# Fitting a minibinder to a subunit of DNA polymerase V

A lone tryptophan, among phenylalanines and other hydrophobic side chains, marked the site studied here on the autoproteolytic subunit of translesion error-prone DNA polymerase V. All structures and binding outcomes were predicted by computation, and none was measured experimentally.

Target sequence: MDGEDFFGAAYKGSKQFTQQQVKTANATGFGAAADDYAERGIDLNEQLIKNKPATFFFKMKGDAMQQAGIFDGDILIVDRSLKLVNGKIIVAVLNGELLVRRFHKNFSSAFLIPENTRYKPVNLAEFSDFKVWGVVVHSIRSFEKLI

Starting binder, 94 residues: SLAAALAALLNPNSEVKFFSAAGGSSPEDYGFKSLEDAERVAREAMRRAGFSEEQIDRAFSKTDDPERRRNRILMYALMALTDDEVLELLRENQ

Backbone model:
């Protein structure tokens, strides 16, 4: 008489399911399907917002960043606690306005680069009032409204 | 400058429009002792940005919806909290 349930046995405690079991799965790959089903829903605030007091939501206006996948009406998640690093998309203050651009710096120059060929890059050497407002870390596009 | 950064938030020509802070947390979640404490910081930040006292009083009017008023206070105070220039000025006014 065997049948112990070796095979379900080791099972018991886990059944308790205490949510613990899912943490490593997002590193991924291991049984991704199981992870998808065992993790109850992703809390987007927890996943997307790293520094809540420094994080702000903006609505994008215009198409200056279209080739980066940021479109008019998108929600931008902007984190003011992040340091500016080459290649980041930022909200910048320039001439009393907020712009969304990619920051590019080399040894001698720094530029704000649009992701749309209809717009011209800005050479920061030509301006005295530039300030980084914050780093864009995510964009969220809704498809409930047709473009 | 700080004043330009704060004013740009309200400029209708900007390529972004402020939507919300990352949650409707209480002032204590951000390190303020109270909403009144956050309001003091927010008002000073607006003064440094060049807003008139009339504009400031209207922005934080107690006749507004309380939740909307709270969120506006926290937004401006959090902007100030994360700006080194404003933090230095607030220390000097201690």
């Amino acid at each position: 008489m065997d049948g112990e349930d070796f095979f379900g046995a080791a099972y018991k405690g886990s059944k308790q399911f205490t949510q613990q079991q899912v943490k490593t799965a997002n590193a991924t790959g291991f049984g991704a399907a199981a992870d998808d089903y065992a993790e109850r829903g992703i809390d987007l605030n927890e996943q997307l917002i790293k520094n809540k007091p420094a994080t702000f939501f903006f609505k994008m206006k215009g198409d200056a960043m279209q080739q980066a996948g940021i479109f008019d009406g998108d929600i931008l998640i902007v984190d003011r606690s992040l340091k500016l690093v080459n290649g980041k998309i930022i909200v910048a203050v320039l001439n009393g306005e907020l712009l969304v651009r990619r920051f590019h710096k080399n040894f001698s120059s720094a530029f704000l680069i649009p992701e749309n060929t209809r717009y011209k890059p800005v050479n920061l050497a030509e301006f005295s009032d530039f300030k980084v407002w914050g780093v864009v870390v995510h964009s969220i596009r809704s498809f409930e409204k047709l473009i | 400058s700080l004043a330009a950064a704060l004013a740009a938030l309200l400029n209708p020509n900007s390529e972004v429009k402020f939507f919300s802070a990352a949650g409707g947390s209480s002032p204590e979640d951000y390190g303020f002792k109270s909403l009144e404490d956050a309001e003091r910081v927010a008002r000073e930040a607006m003064r440094r940005a060049g807003f008139s006292e009339e504009q400031i009083d209207r922005a934080f009017s107690k006749t507004d919806d309380p939740e909307r008023r709270r969120n506006r206070i926290l937004m401006y105070a959090l902007m100030a909290l994360t700006d080194d220039e404003v933090l230095e000025l607030l220390r000097e006014n201690q």

The binder's strand paired with the backbone of target F57 and K59, while its V16, F18 and F19 met hydrophobic side chains. Its first helix lay against target F58 and L98, and its fourth reached target F56 and the tryptophan, W133. Each variant introduced two binder mutations into the baseline, meaning the best design so far.

## The paired strand and its neighbors

Predicted binding of the E15D+F19L variant was on par with that of the starting design, which remained the baseline. The shorter aspartate kept the loop's backbone hydrogen bonds and its salt bridge to target R101. Leucine preserved strand pairing and packing with target F57 and F58, exchanging I75 for K59, so an aromatic ring seemed dispensable here.

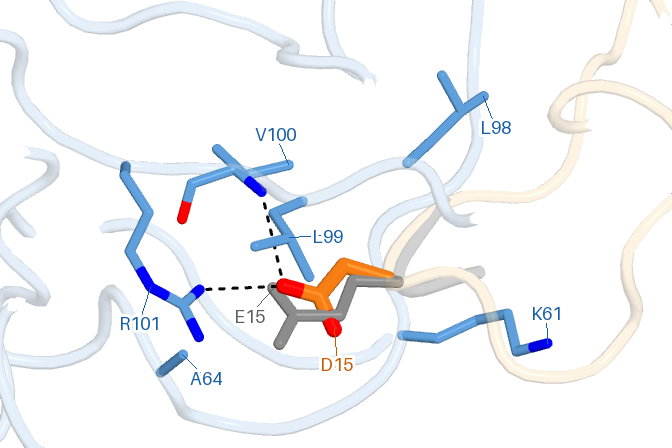
E15D near target K61, L98 and R101, with the old side chain gray, the new one orange and target residues blue. Only one of the repeated predictions is pictured each time, with dashes for its possible hydrogen bonds; only those that persist from model to model count as bonds in the text.

L9A+L78W amounted to a predicted downgrade in binding and was discarded. Binder L9 had touched target F58 and L98, and binder L78 had rested against target F56. The variant could not be placed reliably, so its contacts were unknown. Lost packing from alanine or crowding from tryptophan could have been responsible.

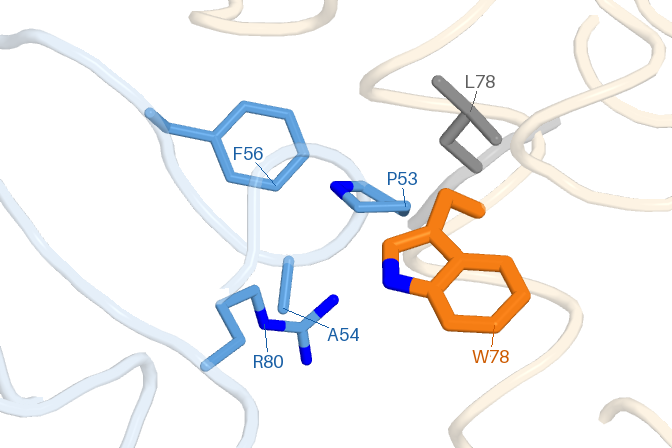
L78W beside target P53, F56 and R80.

Grafting K17Y+F19W onto the baseline left its modelled grip about the same, and neither mutation was kept. Both strand residues retained their backbone hydrogen bonds and added packing against target K59, while binder S20 gained packing with target F57. The strand apparently had room for larger rings without profiting from them.

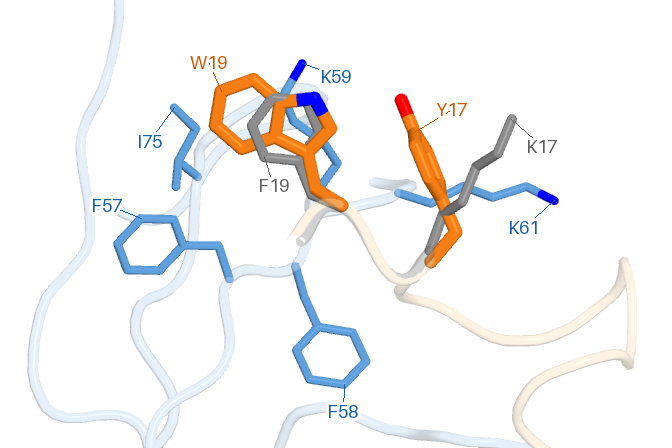
K17Y+F19W among target F57, F58, K59 and I75.

The K17E+S20Q variant was predicted to bind more strongly and became the baseline. Both positions made the same backbone hydrogen bonds as before, to target K59 and F57, so the contacts did not explain the gain. Replacing a positive charge with a negative one near target K59 and K61 may have helped, although glutamine's share was unknown.

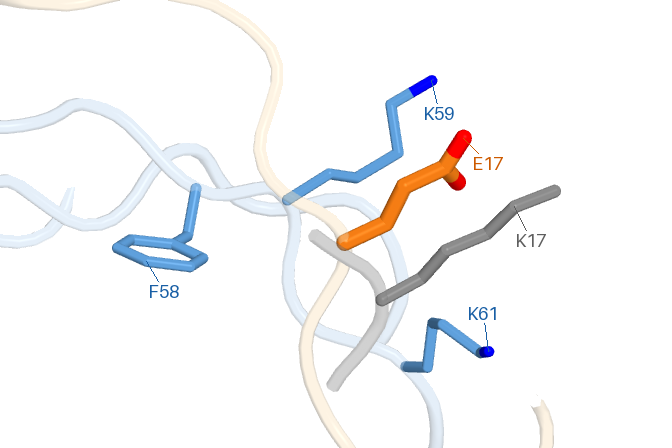
K17E near target F58, K59 and K61.

## The flanking helices and the strand

F32L+Q94E counted as a downgrade to computed binding and was dropped. Binder F32, in a loop, had packed against target F6, and the terminal Q94 had grazed target S81, L82 and K83. Neither replacement held a lasting contact, and a new salt bridge from binder D83 to target K131 apparently failed to compensate.

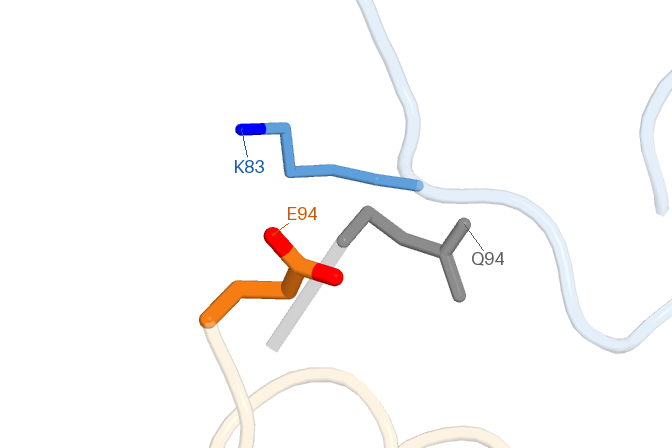
Q94E near target K83, with the old binder laid onto the new pose.

Adding A5M+L87E improved the predicted grip, and both mutations were carried forward. In the first helix, alanine had scarcely reached target V93 and W133, whereas methionine lay against the tryptophan. In the fifth helix, glutamate gave up leucine's contact with target R80. A flexible sulfur-containing chain suits an aromatic face, but the whole pose also shifted, leaving the credit uncertain.

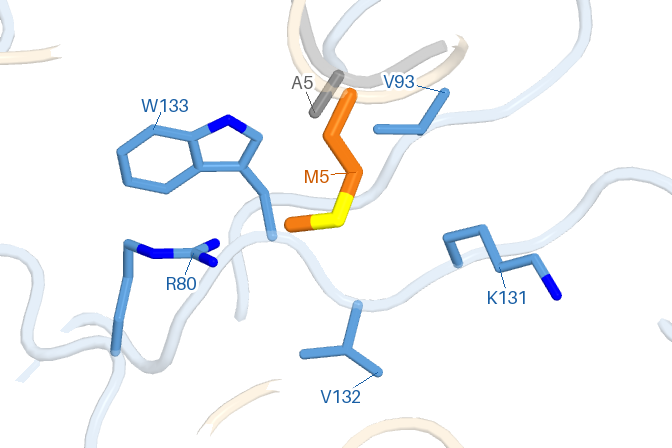
A5M beside target V93, K131 and W133.

For M5E+F19Y, expected binding was level with the baseline, which stayed in place. Glutamate still touched target W133 and formed salt bridges with target R80 and K131. Tyrosine kept the strand's contacts except that with target F7. The cost of stripping water from charged groups may have offset the new bridges.

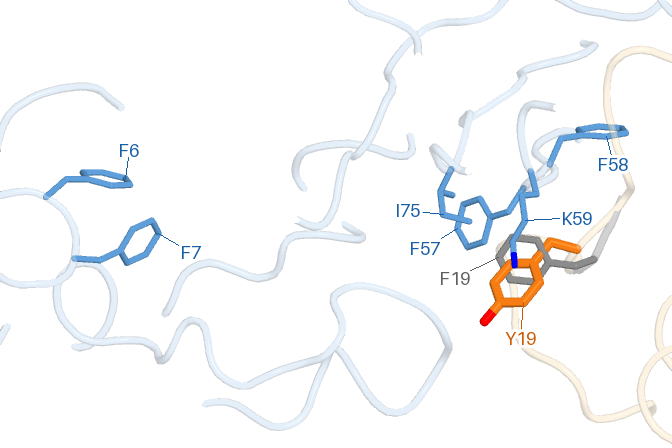
F19Y among target F7, F57, F58 and I75.

Q20E+L90I registered as a predicted downgrade and was set aside. Glutamate maintained the backbone hydrogen bond to target F57, and isoleucine brought a previously unengaged fifth-helix position against target N51 and A54. These contacts offered no explanation, although the added negative charge might have been unfavorable.

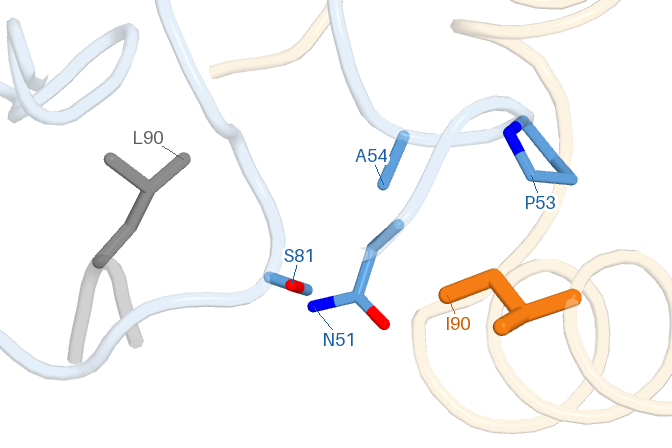
L90I near target N51 and A54, with the old binder laid onto the new pose.

## The strand and its adjoining loops

Introducing N11Y+A21G greatly loosened the modelled grip, so the baseline stood. Tyrosine replaced asparagine's hydrogen bond to the backbone of target G96 with packing against G96 and E97. Glycine only brushed target F56, where alanine had packed. The pose shifted, and although binder M5 gained target K131, binder N13 lost target E97 and binder S14 lost its bond to target K61. Both ends of the strand may have been unsettled.

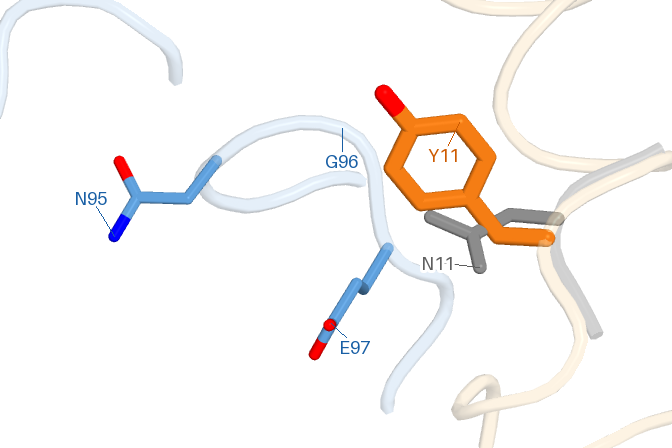
N11Y beside target N95, G96 and E97.

The M5Y+A22G variant had weaker predicted binding and was not retained. Tyrosine reached target V93 and K131 as well as W133. Glycine kept the backbone hydrogen bond to target T55 but lost alanine's packing with target I49, T55 and F57. Removing that methyl group plausibly cost more than the ring supplied.

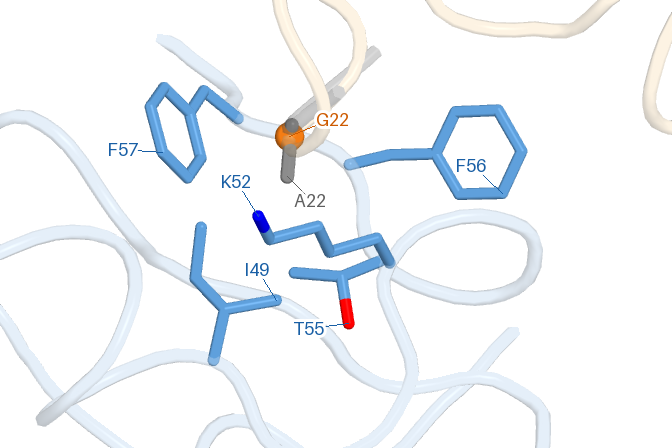
A22G among target I49, T55 and F57.

G23D+L89F was a large downgrade to computed binding and was rejected. Aspartate lay against target K52, which glycine had only skimmed, while binder position 89 remained without a stable contact. Packing even increased elsewhere, so the contacts did not account for the loss. The loop may have needed a backbone shape that glycine adopts more easily.

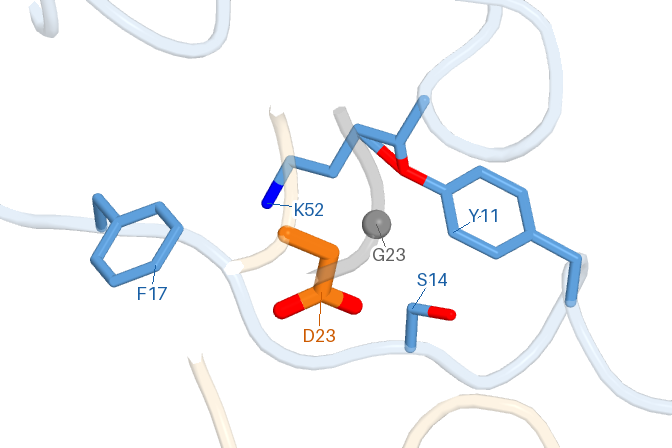
G23D near target Y11, S14, F17 and K52.

Grafting F19I+D83P onto the baseline tightened its predicted grip, and this variant took over. Isoleucine kept target F57 and F58 while trading F7 and I75 for K59, and binder Q20 gained packing with target F57. Neither residue at binder position 83 engaged the target steadily. Isoleucine's preference for strands, or proline's stiffening of the start of the fifth helix, could have helped.

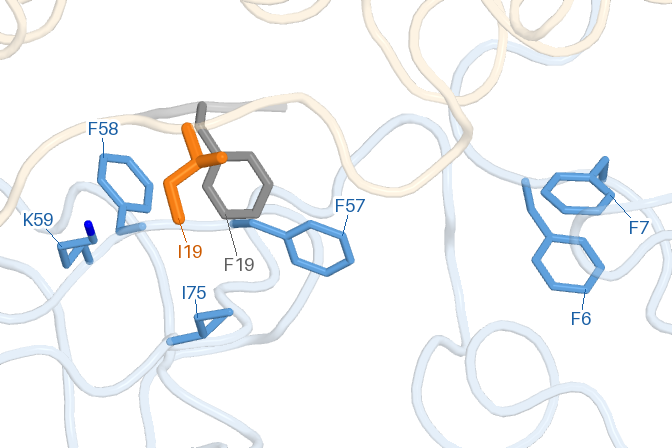
F19I among target F7, F57, F58, K59 and I75.

## The first helix, loop and strand

Modelled binding of A8F+N13H was far weaker, and the baseline was unchanged. Alanine had fitted against target V93, E97 and L98, whereas phenylalanine exchanged E97 for G96. Histidine kept asparagine's contact with target E97. Binder L9 lost target L98, and binder S14 lost its bond to target K61, suggesting that added bulk had displaced the helix and loop.

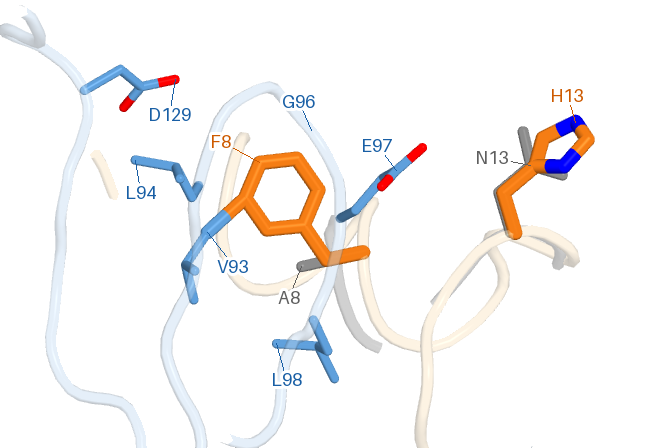
A8F+N13H beside target V93, G96, E97 and L98.

L9F+E15D represented a steep predicted downgrade and was discarded. Phenylalanine touched target F58, L98 and W133 as leucine had, and aspartate kept the salt bridge to target R101. Despite some gains elsewhere, binder A8, N13 and M75 lost target V93, E97 and F56, respectively. Because E15D had been tolerated earlier, albeit in another background, crowding by the ring was the likelier cause.

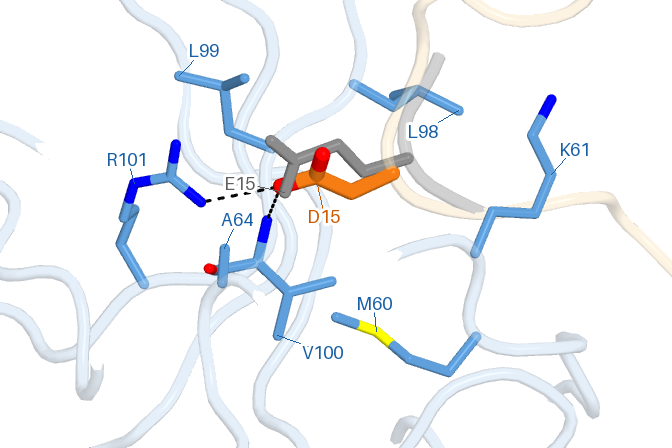
E15D near target K61, L98, V100 and R101.

Adding L9K+E87L sharply loosened the computed grip, and neither mutation survived. Lysine surrendered leucine's packing with target F58 and W133 and only grazed L98. Restoring leucine at binder position 87 brought no steady contact, and contacts along the fourth and fifth helices rearranged. A charged side chain probably suited this hydrophobic patch poorly.

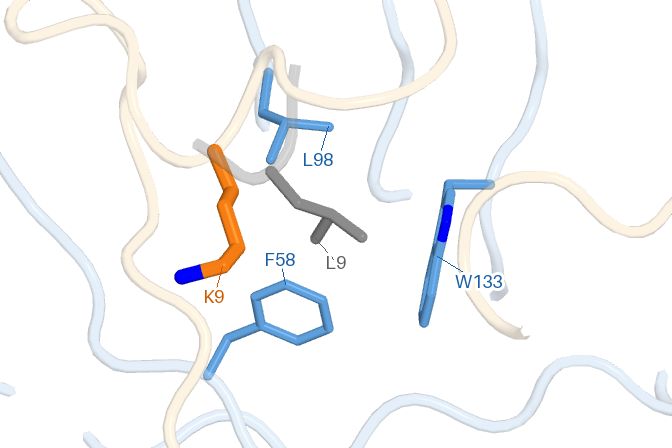
L9K beside target F58, L98 and W133.

The L9V+R91Q variant was expected to bind about as well as the baseline, which was retained. Valine kept target W133 but no longer reached F58 or L98, and binder position 91 stayed unengaged. Binder M5 gained a backbone hydrogen bond to target W133, perhaps offsetting the reduced packing.

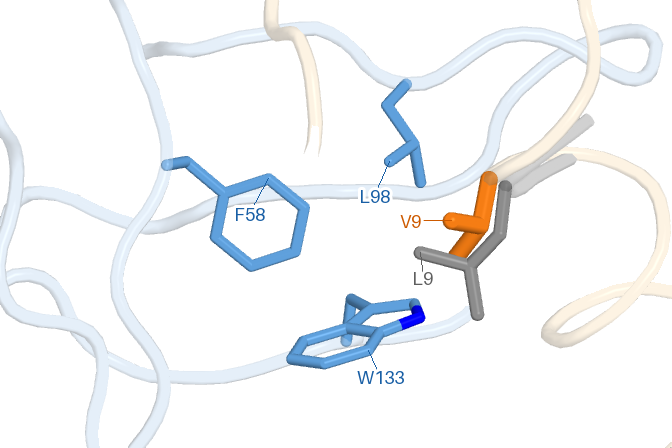
L9V beside target F58, L98 and W133.

L6F+A21P was an upgrade to predicted binding and became the baseline. Binder position 6 had no persistent target contact before or after, and proline rested against target F56 as alanine had. The contacts left the gain unexplained. Proline may have fixed the strand's end in a suitable shape, or phenylalanine may have improved packing within the binder.

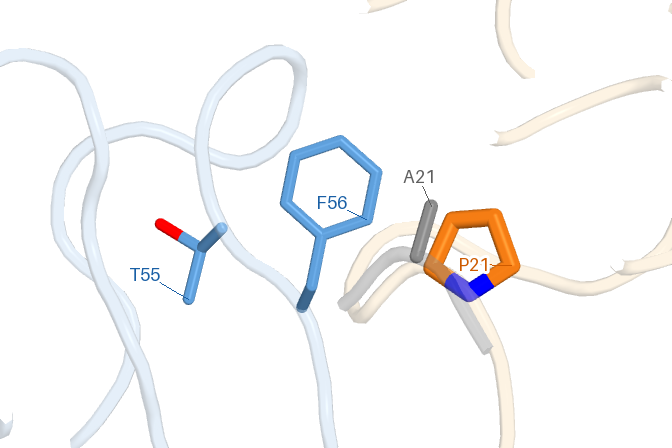
A21P beside target T55 and F56.

## The whole interface

The best design combined A5M+L6F+K17E+F19I+S20Q+A21P+D83P+L87E. Its interface was modelled with confidence, and its predicted binding was far better than that of the starting design.

Final sequence: SLAAMFAALLNPNSEVEFIQPAGGSSPEDYGFKSLEDAERVAREAMRRAGFSEEQIDRAFSKTDDPERRRNRILMYALMALTPDEVEELLRENQ

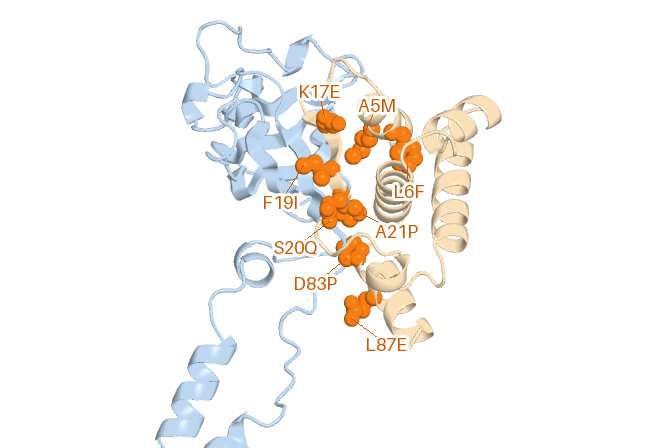
The final complex, with the target pale blue, the binder pale orange and side chains that differ from the start as orange spheres.

The predictions favored a binder strand paired with target F57 and K59, with hydrophobic V16, F18 and I19 covering target F56 through M60. In the preceding loop, binder N11 supplied a hydrogen bond to target G96, and an acidic residue at position 15 met target R101. The first helix fared best with a long side chain at position 5 reaching target W133, a small one at 8, and a medium aliphatic one at 9. Binder M75, L78 and M79 extended the hydrophobic cover over target F56 and W133.

The predictions also favored E17 with Q20 along the binder's strand, followed by compact P21, A22 and G23. They disfavored variants with bulky rings at binder positions 8, 9, 11 or 78, lysine at 9, glycine at 21 or 22, or acidic residues at 20 or 23. Since mutations came in pairs, each preference remained an inference, but together they pointed to preserving backbone pairing and fitting side chains to the available space.